Engineer: The target is a bacterial esterase, with this sequence: MTNTPFEHVLIEELIPFIDANYRTLAGQPHRAMSGLSMGGAFTHGITLAHLDKFAYIGMFSGGSIASSEIKDMADFKKKVKLVFVGYGSRENGAAGKANVEELKRAGVNAVYYESPLTAHEWLSWRRHLHEFAPLLFQGK

The starting minibinder is: SIDDDDADEIIYFPIGDSDEFLKDDDSDEYTVLIVAFKLKNGKYSALLFGVDKDGKLSQLDEDEVLDEPKDFIKDHFLN

The two are predicted to dock like this:
């Protein structure tokens, strides 16, 4: 999901505001975007449109990245340190799982997580975040 | 020590429509977003924002949050 007021505000207003008003490592390698449900759809579209802004990508019960959507795989692999896709086992995560396997074959650091016996619900999302967060910012 | 590297890495986390996240039952929808700061001790600090359909950015208070999403934030993003 791209070309939305949310995308413009995030990229042009919020990120600059945070970097200007807080002590941040203001650079692409030190920034993640992750979202759940509709926020996963935003994350999918926005990160692909702004690879120069985000190194870690998390999509919880909404969204995934097909390798066919990546115009320059070598550039993607240089910029993106992690693609995380999480779904509950009682959701429809098969396409997301397949997309992660294609990314892994292309050499992307991609992870698929399935939450056992959960659906489109907060328990899935809490588990997805529990698995996702420790993988972030491990590079020196 | 800690002051030398006291700069945080940031997660921008959109969670969806305001009616799934906030106590307000107003149908004027906006996207709720968590800005999470990964602190050097491995814990998180967070700010909450909303972006309305017209692109107006507002900072939100924690006391506006429904119990389920508040527990989500506290388990992972508030120390």
């Amino acid at each position: 999901m791209t070309n939305t007021p949310f995308e413009h505000v995030l990229i042009e207003e919020l990120i600059p505001f945070i970097d200007a008003n807080y002590r941040t490592l203001a650079g692409q390698p030190h920034r993640a975007m992750s979202g759940l449900s509709m926020g996963g759809a935003f994350t999918h579209g926005i990160t692909l449109a702004h690879l120069d802004k985000f190194a870690y990508i998390g999509m919880f019960s909404g969204g995934s990245i097909a390798s066919s959507e990546i115009k320059d795989m070598a550039d993607f692999k240089k910029k993106v340190k992690l693609v995380f896709v999480g779904y509950g086992s009682r959701e429809n995560g098969a396409a997301g799982k397949a997309n992660v396997e294609e990314l892994k074959r292309a050499g992307v650091n991609a992870v698929y997580y399935e939450s056992p016996l959960t659906a489109h619900e907060w328990l899935s999302w809490r588990r997805h975040l529990h698995e996702f967060a420790p993988l972030l910012f491990q590079g020196k | 020590s800690i002051d030398d590297d006291d700069a945080d890495e940031i997660i921008y986390f959109p969670i969806g429509d305001s009616d799934e996240f906030l106590k307000d039952d107003d149908s004027d929808e906006y996207t709720v977003l968590i800005v999470a700061f990964k602190l050097k001790n491995g814990k998180y600090s967070a700010l909450l924002f909303g972006v309305d359909k017209d692109g107006k950015l507002s900072q939100l208070d924690e006391d506006e949050v429904l119990d389920e999403p508040k527990d989500f934030i506290k388990d992972h993003f508030l120390n």

Analyst: Every structure and change in binding here is computed, not measured in a laboratory.

Engineer: In the first trial, do the binder replacements Asp3→Lys and Phe13→Met compromise recognition of the target?

Analyst: No, predicted recognition improves, and this design becomes the incumbent. Asp3 only grazes target Arg23, whereas Lys3 lays its longer side chain against target Tyr22. In the binder's first strand, Met13 keeps Phe13's contact with target Ser34 but gives up Gly35, Leu36 and Phe60. Neither replacement can take the credit alone.

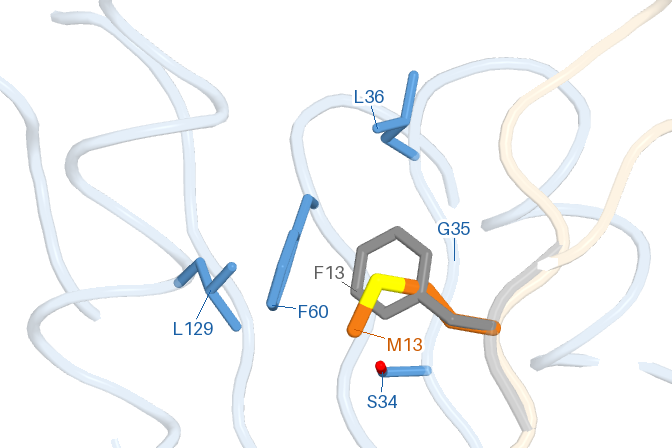
Phe13→Met near target Ser34, Gly35, Leu36 and Phe60, with the old side chain gray, the new one orange and target residues blue. Throughout, dashed lines are the polar contacts of just the one model drawn; some don't hold up in repeat predictions, and the text doesn't count them.

Engineer: Suppose Phe37→Tyr and Leu57→Met were present. Would this be a poorer binder?

Analyst: Yes, a poorer one by prediction, so both are dropped. In the second strand, Tyr37 still meets target Tyr22 but loses Ile18, perhaps because a hydroxyl suits that oily surface badly. Met57 touches target Val9 and Leu14 just as leucine does.

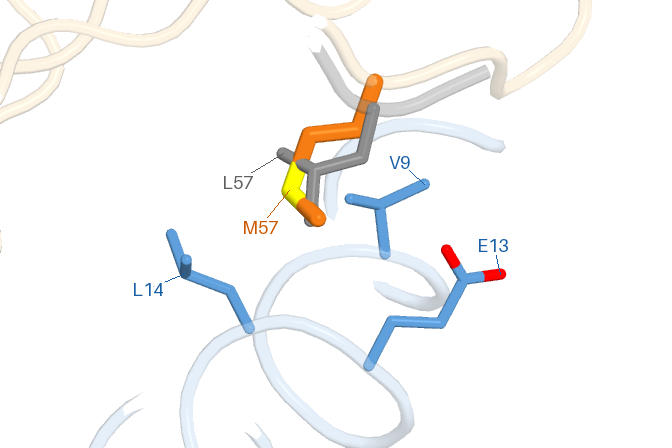
Leu57→Met beside target Val9, Glu13 and Leu14.

Engineer: Do Ile15→Tyr and Leu57→Asp disrupt association with the target?

Analyst: Yes, modelled association is disrupted, and the incumbent stays. Tyr15 keeps target Leu36 and also reaches Trp122 and Trp125. But Asp57, in the fourth strand, loses target Leu14 and puts a negative charge near Glu13. Repulsion and lost hydrophobic packing plausibly outweigh the added aromatic contacts.

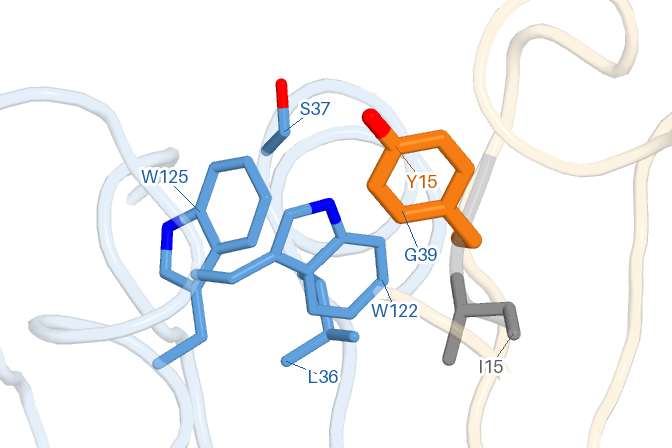
Ile15→Tyr near target Leu36, Trp122 and Trp125.

Engineer: Ile2→Met with Ile11→Tyr would impair recognition. True?

Analyst: True, recognition is predicted to suffer, and neither is kept. At the binder's tip, Met2 lets go of target Tyr22. Tyr11 trades target Phe137 for Leu129, Phe132 and a hydrogen bond to Ser34, while binder Asp4 loses its bond to target Arg23. The loosened opening loop may cost more than the larger ring gains.

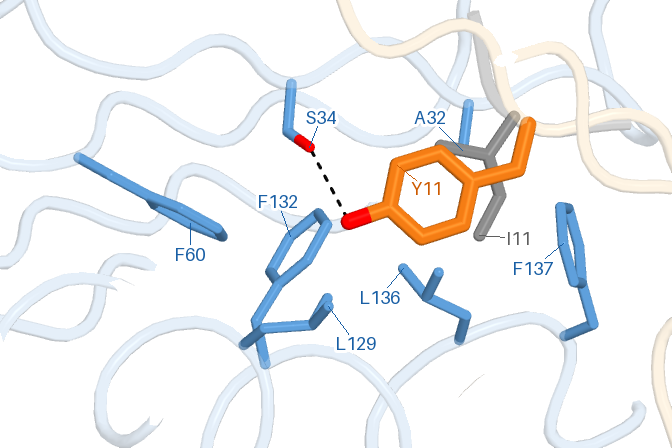
Ile11→Tyr among target Ala32, Ser34, Leu129, Phe132, Leu136 and Phe137.

Engineer: Do Tyr12→Trp and Phe49→Ile compromise recognition?

Analyst: Yes, severely in the prediction, so the incumbent holds. Trp12 retains tyrosine's backbone bonds and its packing against target Leu10, Leu14, Ile15, Ile18 and Arg31, adding Met33. In the third strand, Ile49 loses target Ile18 and scarcely reaches Leu14. The bulkier tryptophan could be crowding this hydrophobic site, though either replacement may contribute.

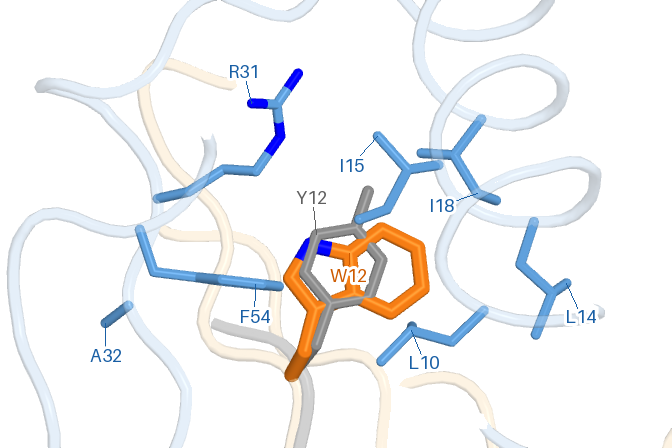
Tyr12→Trp among target Leu10, Leu14, Ile15, Ile18 and Arg31.

Engineer: With Met13→Asn and Phe72→Asp, would the binder be poorer?

Analyst: Yes, far poorer as modelled, and both are discarded. Asn13 hydrogen-bonds to target Ser34 where methionine rests against it. On the binder's helix, Phe72 lies among target Leu36, Trp122, Trp125, Arg126 and Leu129, whereas Asp72 offers only a salt bridge to Arg126. That probably cannot replace a ring covering so much nonpolar surface.

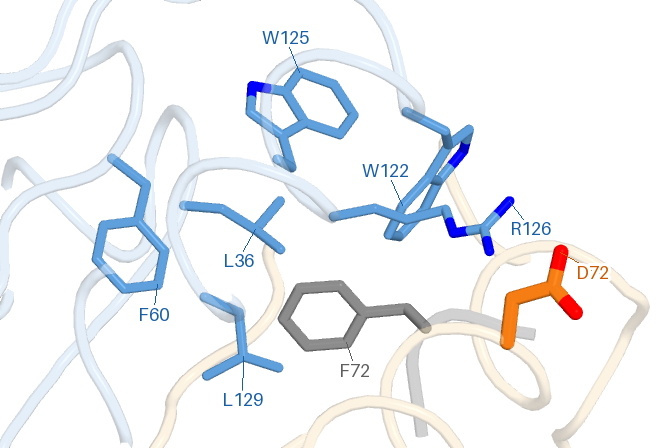
Phe72→Asp near target Leu36, Trp122, Trp125, Arg126 and Leu129.

Engineer: Do Ala7→Ile and Glu9→Tyr disrupt association?

Analyst: No, computed association is about unchanged, so the incumbent remains. Ile7 leans on target Arg23 and Thr24 and keeps alanine's backbone bond to Arg23, but not the one to Leu25. Tyr9 forfeits glutamate's hydrogen bond to target His30, still touches His30 and Phe137, and adds Leu136. Gains and losses may cancel.

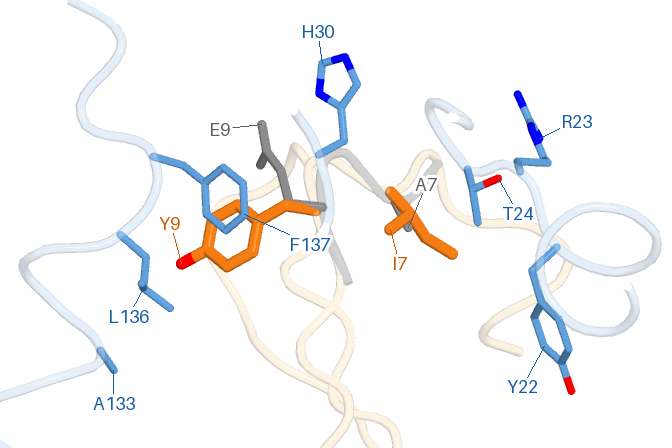
Ala7→Ile and Glu9→Tyr near target Arg23, Thr24, His30, Leu136 and Phe137.

Engineer: Consider the claim that Glu9→Tyr with Leu78→Lys would impair recognition. Is it true?

Analyst: Not true; predicted recognition improves, and both enter the new incumbent. Tyr9 again gives up the hydrogen bond and lies against target His30 and Phe137, ring-shaped neighbours that should suit it. Binder Asp8 gains a backbone hydrogen bond to target His30, and binder Lys38 meets Phe137. Position 78 has no lasting target contact with either side chain, but an indirect contribution remains possible.

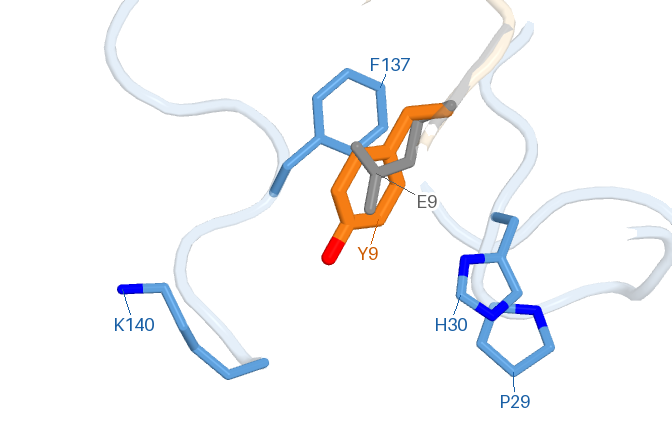
Glu9→Tyr beside target Pro29, His30, Phe137 and Lys140.

Engineer: Do Ala7→Tyr and the reversal Tyr9→Glu compromise recognition?

Analyst: Yes, modelled recognition declines, and neither is retained. Tyr7 preserves the backbone bonds to target Arg23 and Leu25. Glu9 keeps target Phe137 but loses His30, while binder Ile11 and Lys38 come away from Phe137. This fits a preference for tyrosine at position 9 without isolating it.

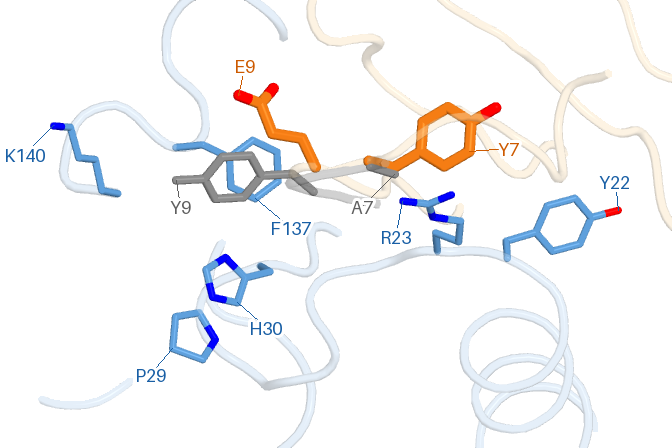
Ala7→Tyr and Tyr9→Glu near target Tyr22, Arg23, His30 and Phe137.

Engineer: Suppose the binder carried Asp8→Glu and Gly55→Asn. Would it bind less well?

Analyst: No, it is expected to bind about as well, and the incumbent stands. Glu8 keeps both the negative charge and the backbone bond to target His30. Gly55 only skims target Pro5, Val9 and Glu13; Asn55 settles against Pro5, with no evident benefit.

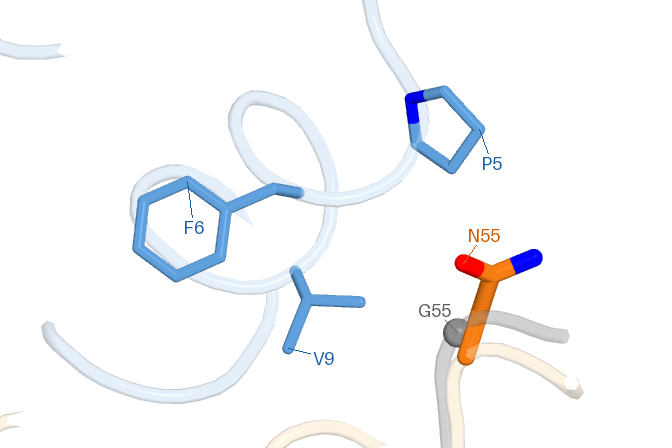
Gly55→Asn near target Pro5, Phe6 and Val9.

Engineer: Is association disrupted by Ile15→Asn and Val51→Ala?

Analyst: Yes, predicted association is badly disrupted, so both are rejected. Polar Asn15 leaves target Leu36 for Ser37, and the shorter Ala51 keeps target Val9 but loses Phe6. The binder's opening loop also loses contacts with target Tyr22 and Arg23. Thinning the hydrophobic packing at both positions may unsettle the whole fit.

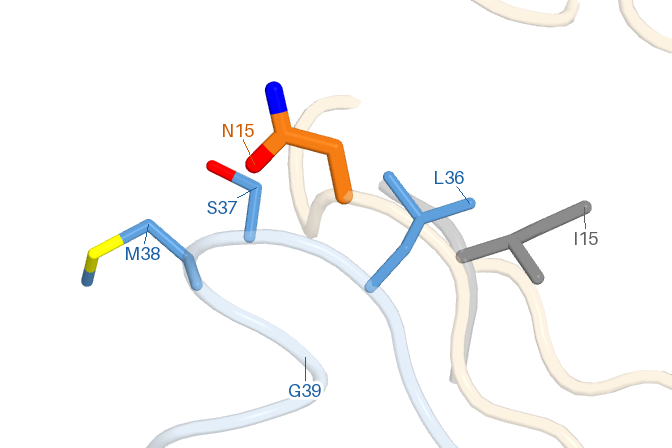
Ile15→Asn near target Leu36, Ser37, Met38 and Gly39, with the old binder overlaid on the new pose.

Engineer: Phe49→Leu with Pro69→Leu would impair recognition. True?

Analyst: Not true; computed recognition stays steady, and the incumbent is kept. Leu49 holds target Leu14 but no longer reaches Phe17 or Ile18. On the binder's helix, Leu69 meets target Trp122 as proline does. The ring at position 49 appears dispensable.

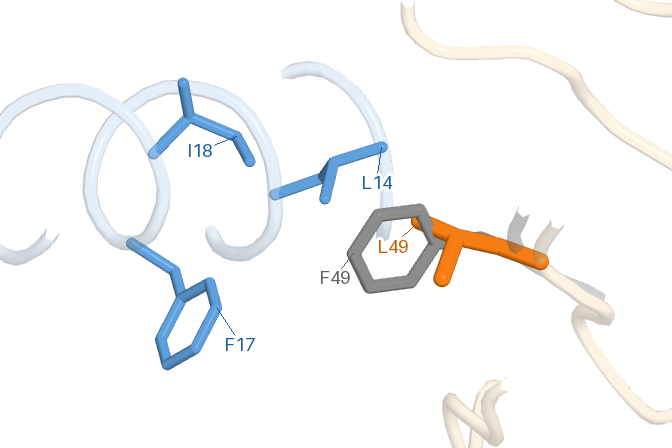
Phe49→Leu beside target Leu14, Phe17 and Ile18.

Engineer: Do Lys53→Phe and Phe77→Val compromise recognition?

Analyst: Yes, recognition is predicted to weaken, so neither carries forward. Loop position 53 merely brushes target Pro5 either way. Just past the binder's helix, Phe77 rests on target Leu129, while the smaller Val77 meets Trp122 instead. Distant backbone bonds to target Leu25 and His30 also vanish, suggesting a wider shift.

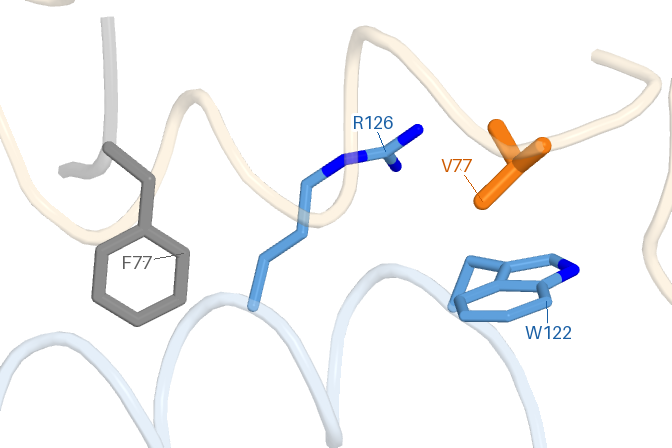
Phe77→Val near target Trp122 and Arg126, with the old binder overlaid on the new pose.

Engineer: Would Ile2→Pro and Met13→Phe make a poorer binder?

Analyst: No, one about as good by prediction, which leaves the incumbent in place. Pro2 maintains the contact with target Tyr22. Phe13 regains target Gly35, Leu36 and Phe60 without an overall gain. Methionine therefore seems inessential here, hinting that Lys3 mattered in the first trial.

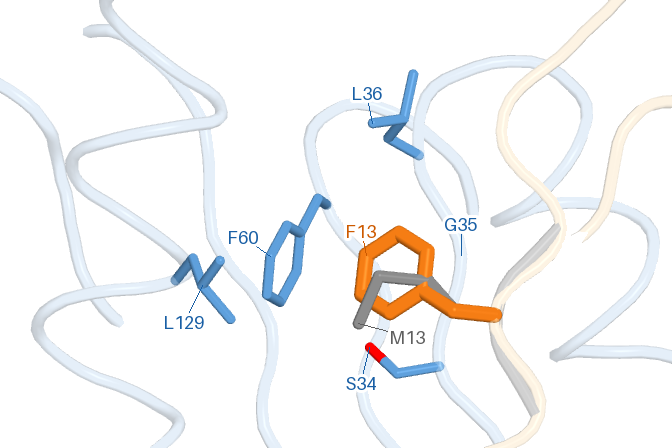
Met13→Phe near target Ser34, Gly35, Leu36 and Phe60.

Engineer: Do Asp5→Phe and Phe49→Ala disrupt association?

Analyst: No, modelled association is essentially unaffected, and the incumbent continues. Loop position 5 hardly reaches target Arg23 with either residue. Ala49 abandons target Leu14, Phe17 and Ile18 altogether. Since even that is tolerated, suspicion for the large decline with Tyr12→Trp and Phe49→Ile falls mainly on the tryptophan.

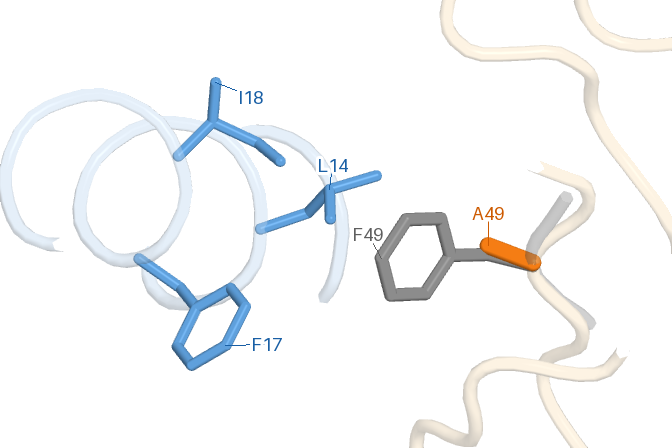
Phe49→Ala beside target Leu14, Phe17 and Ile18.

Engineer: Is it true that Ala7→Glu with Leu47→Tyr would impair recognition?

Analyst: True, predicted recognition falls steeply, and both are set aside. Glu7 touches target Thr24 and Leu25 but loses the backbone bonds to Arg23 and Leu25. Third-strand Tyr47 meets target Tyr22 as leucine does, yet binder Lys3 loses that contact, and binder Asp8 loses its bond to target His30. Either replacement could be displacing the opening loop.

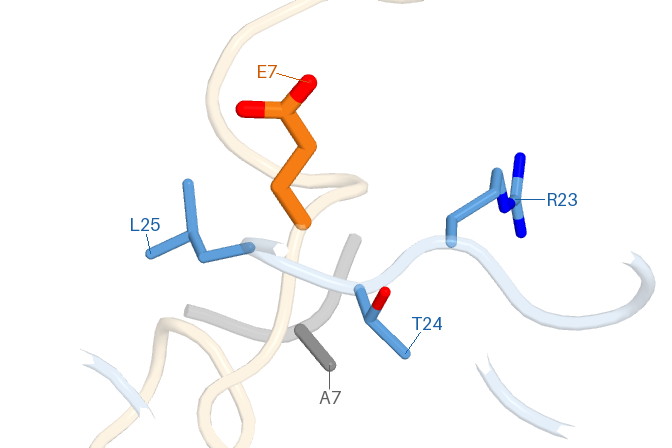
Ala7→Glu beside target Arg23, Thr24 and Leu25.

Engineer: Do Lys3→Gln and Asp8→Leu compromise recognition?

Analyst: Yes, computed recognition worsens, so the incumbent stays. Gln3 still lies against target Tyr22 but lacks lysine's charge. Leu8 touches target Leu25 and loses the backbone bond to His30, which glutamate preserves. An acidic residue may position this stretch better, though the lost lysine could also matter.

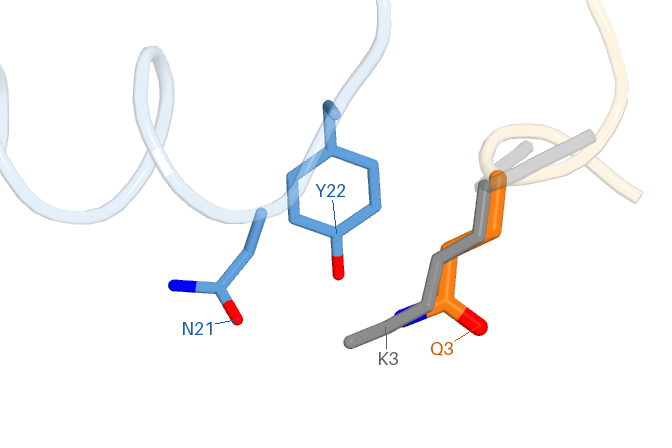
Lys3→Gln beside target Asn21 and Tyr22.

Engineer: Which design is best overall?

Analyst: The incumbent from the eighth trial, carrying Asp3→Lys, Glu9→Tyr, Phe13→Met and Leu78→Lys. It is predicted to bind far better than the starting design, with a confidently modelled interface. Its sequence is: SIKDDDADYIIYMPIGDSDEFLKDDDSDEYTVLIVAFKLKNGKYSALLFGVDKDGKLSQLDEDEVLDEPKDFIKDHFKN

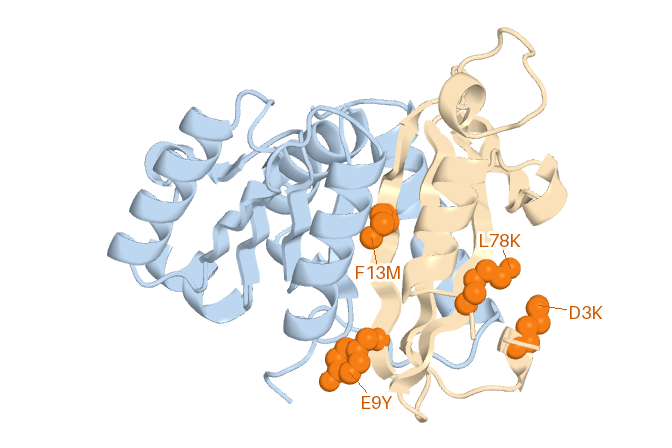
The final complex, with the target pale blue, the binder pale orange and side chains that differ from the start as orange spheres.

Engineer: What does this target want from a binder?

Analyst: The predictions favor a strand that pairs with the target's own, with binder Ile10, Tyr12 and Pro14 making backbone bonds to target His30, Ala32, Ser34 and Leu36. Along it, they favor tyrosine at position 9, isoleucine at 11 and 15, tyrosine at 12, and methionine or phenylalanine at 13.

Hydrophobic side chains flank that strand. Binder Phe37, Val51 and Leu57 cover target Phe6, Val9, Leu14 and Ile18, while binder Phe72 and Phe77 cover the patch around target Trp122 and Leu129. The opening loop fares best with Ile2 or Pro2 and Lys3 against target Tyr22, a small Ala7 bonded to the target's backbone, and an acidic residue at 8. Position 49 tolerates shrinking.

Because replacements come in pairs, individual blame is inferred. Still, the predictions argue against acids at binder positions 7, 57 and 72, asparagine at 15, tryptophan at 12, and extra contacts bought at the cost of the opening loop's hold.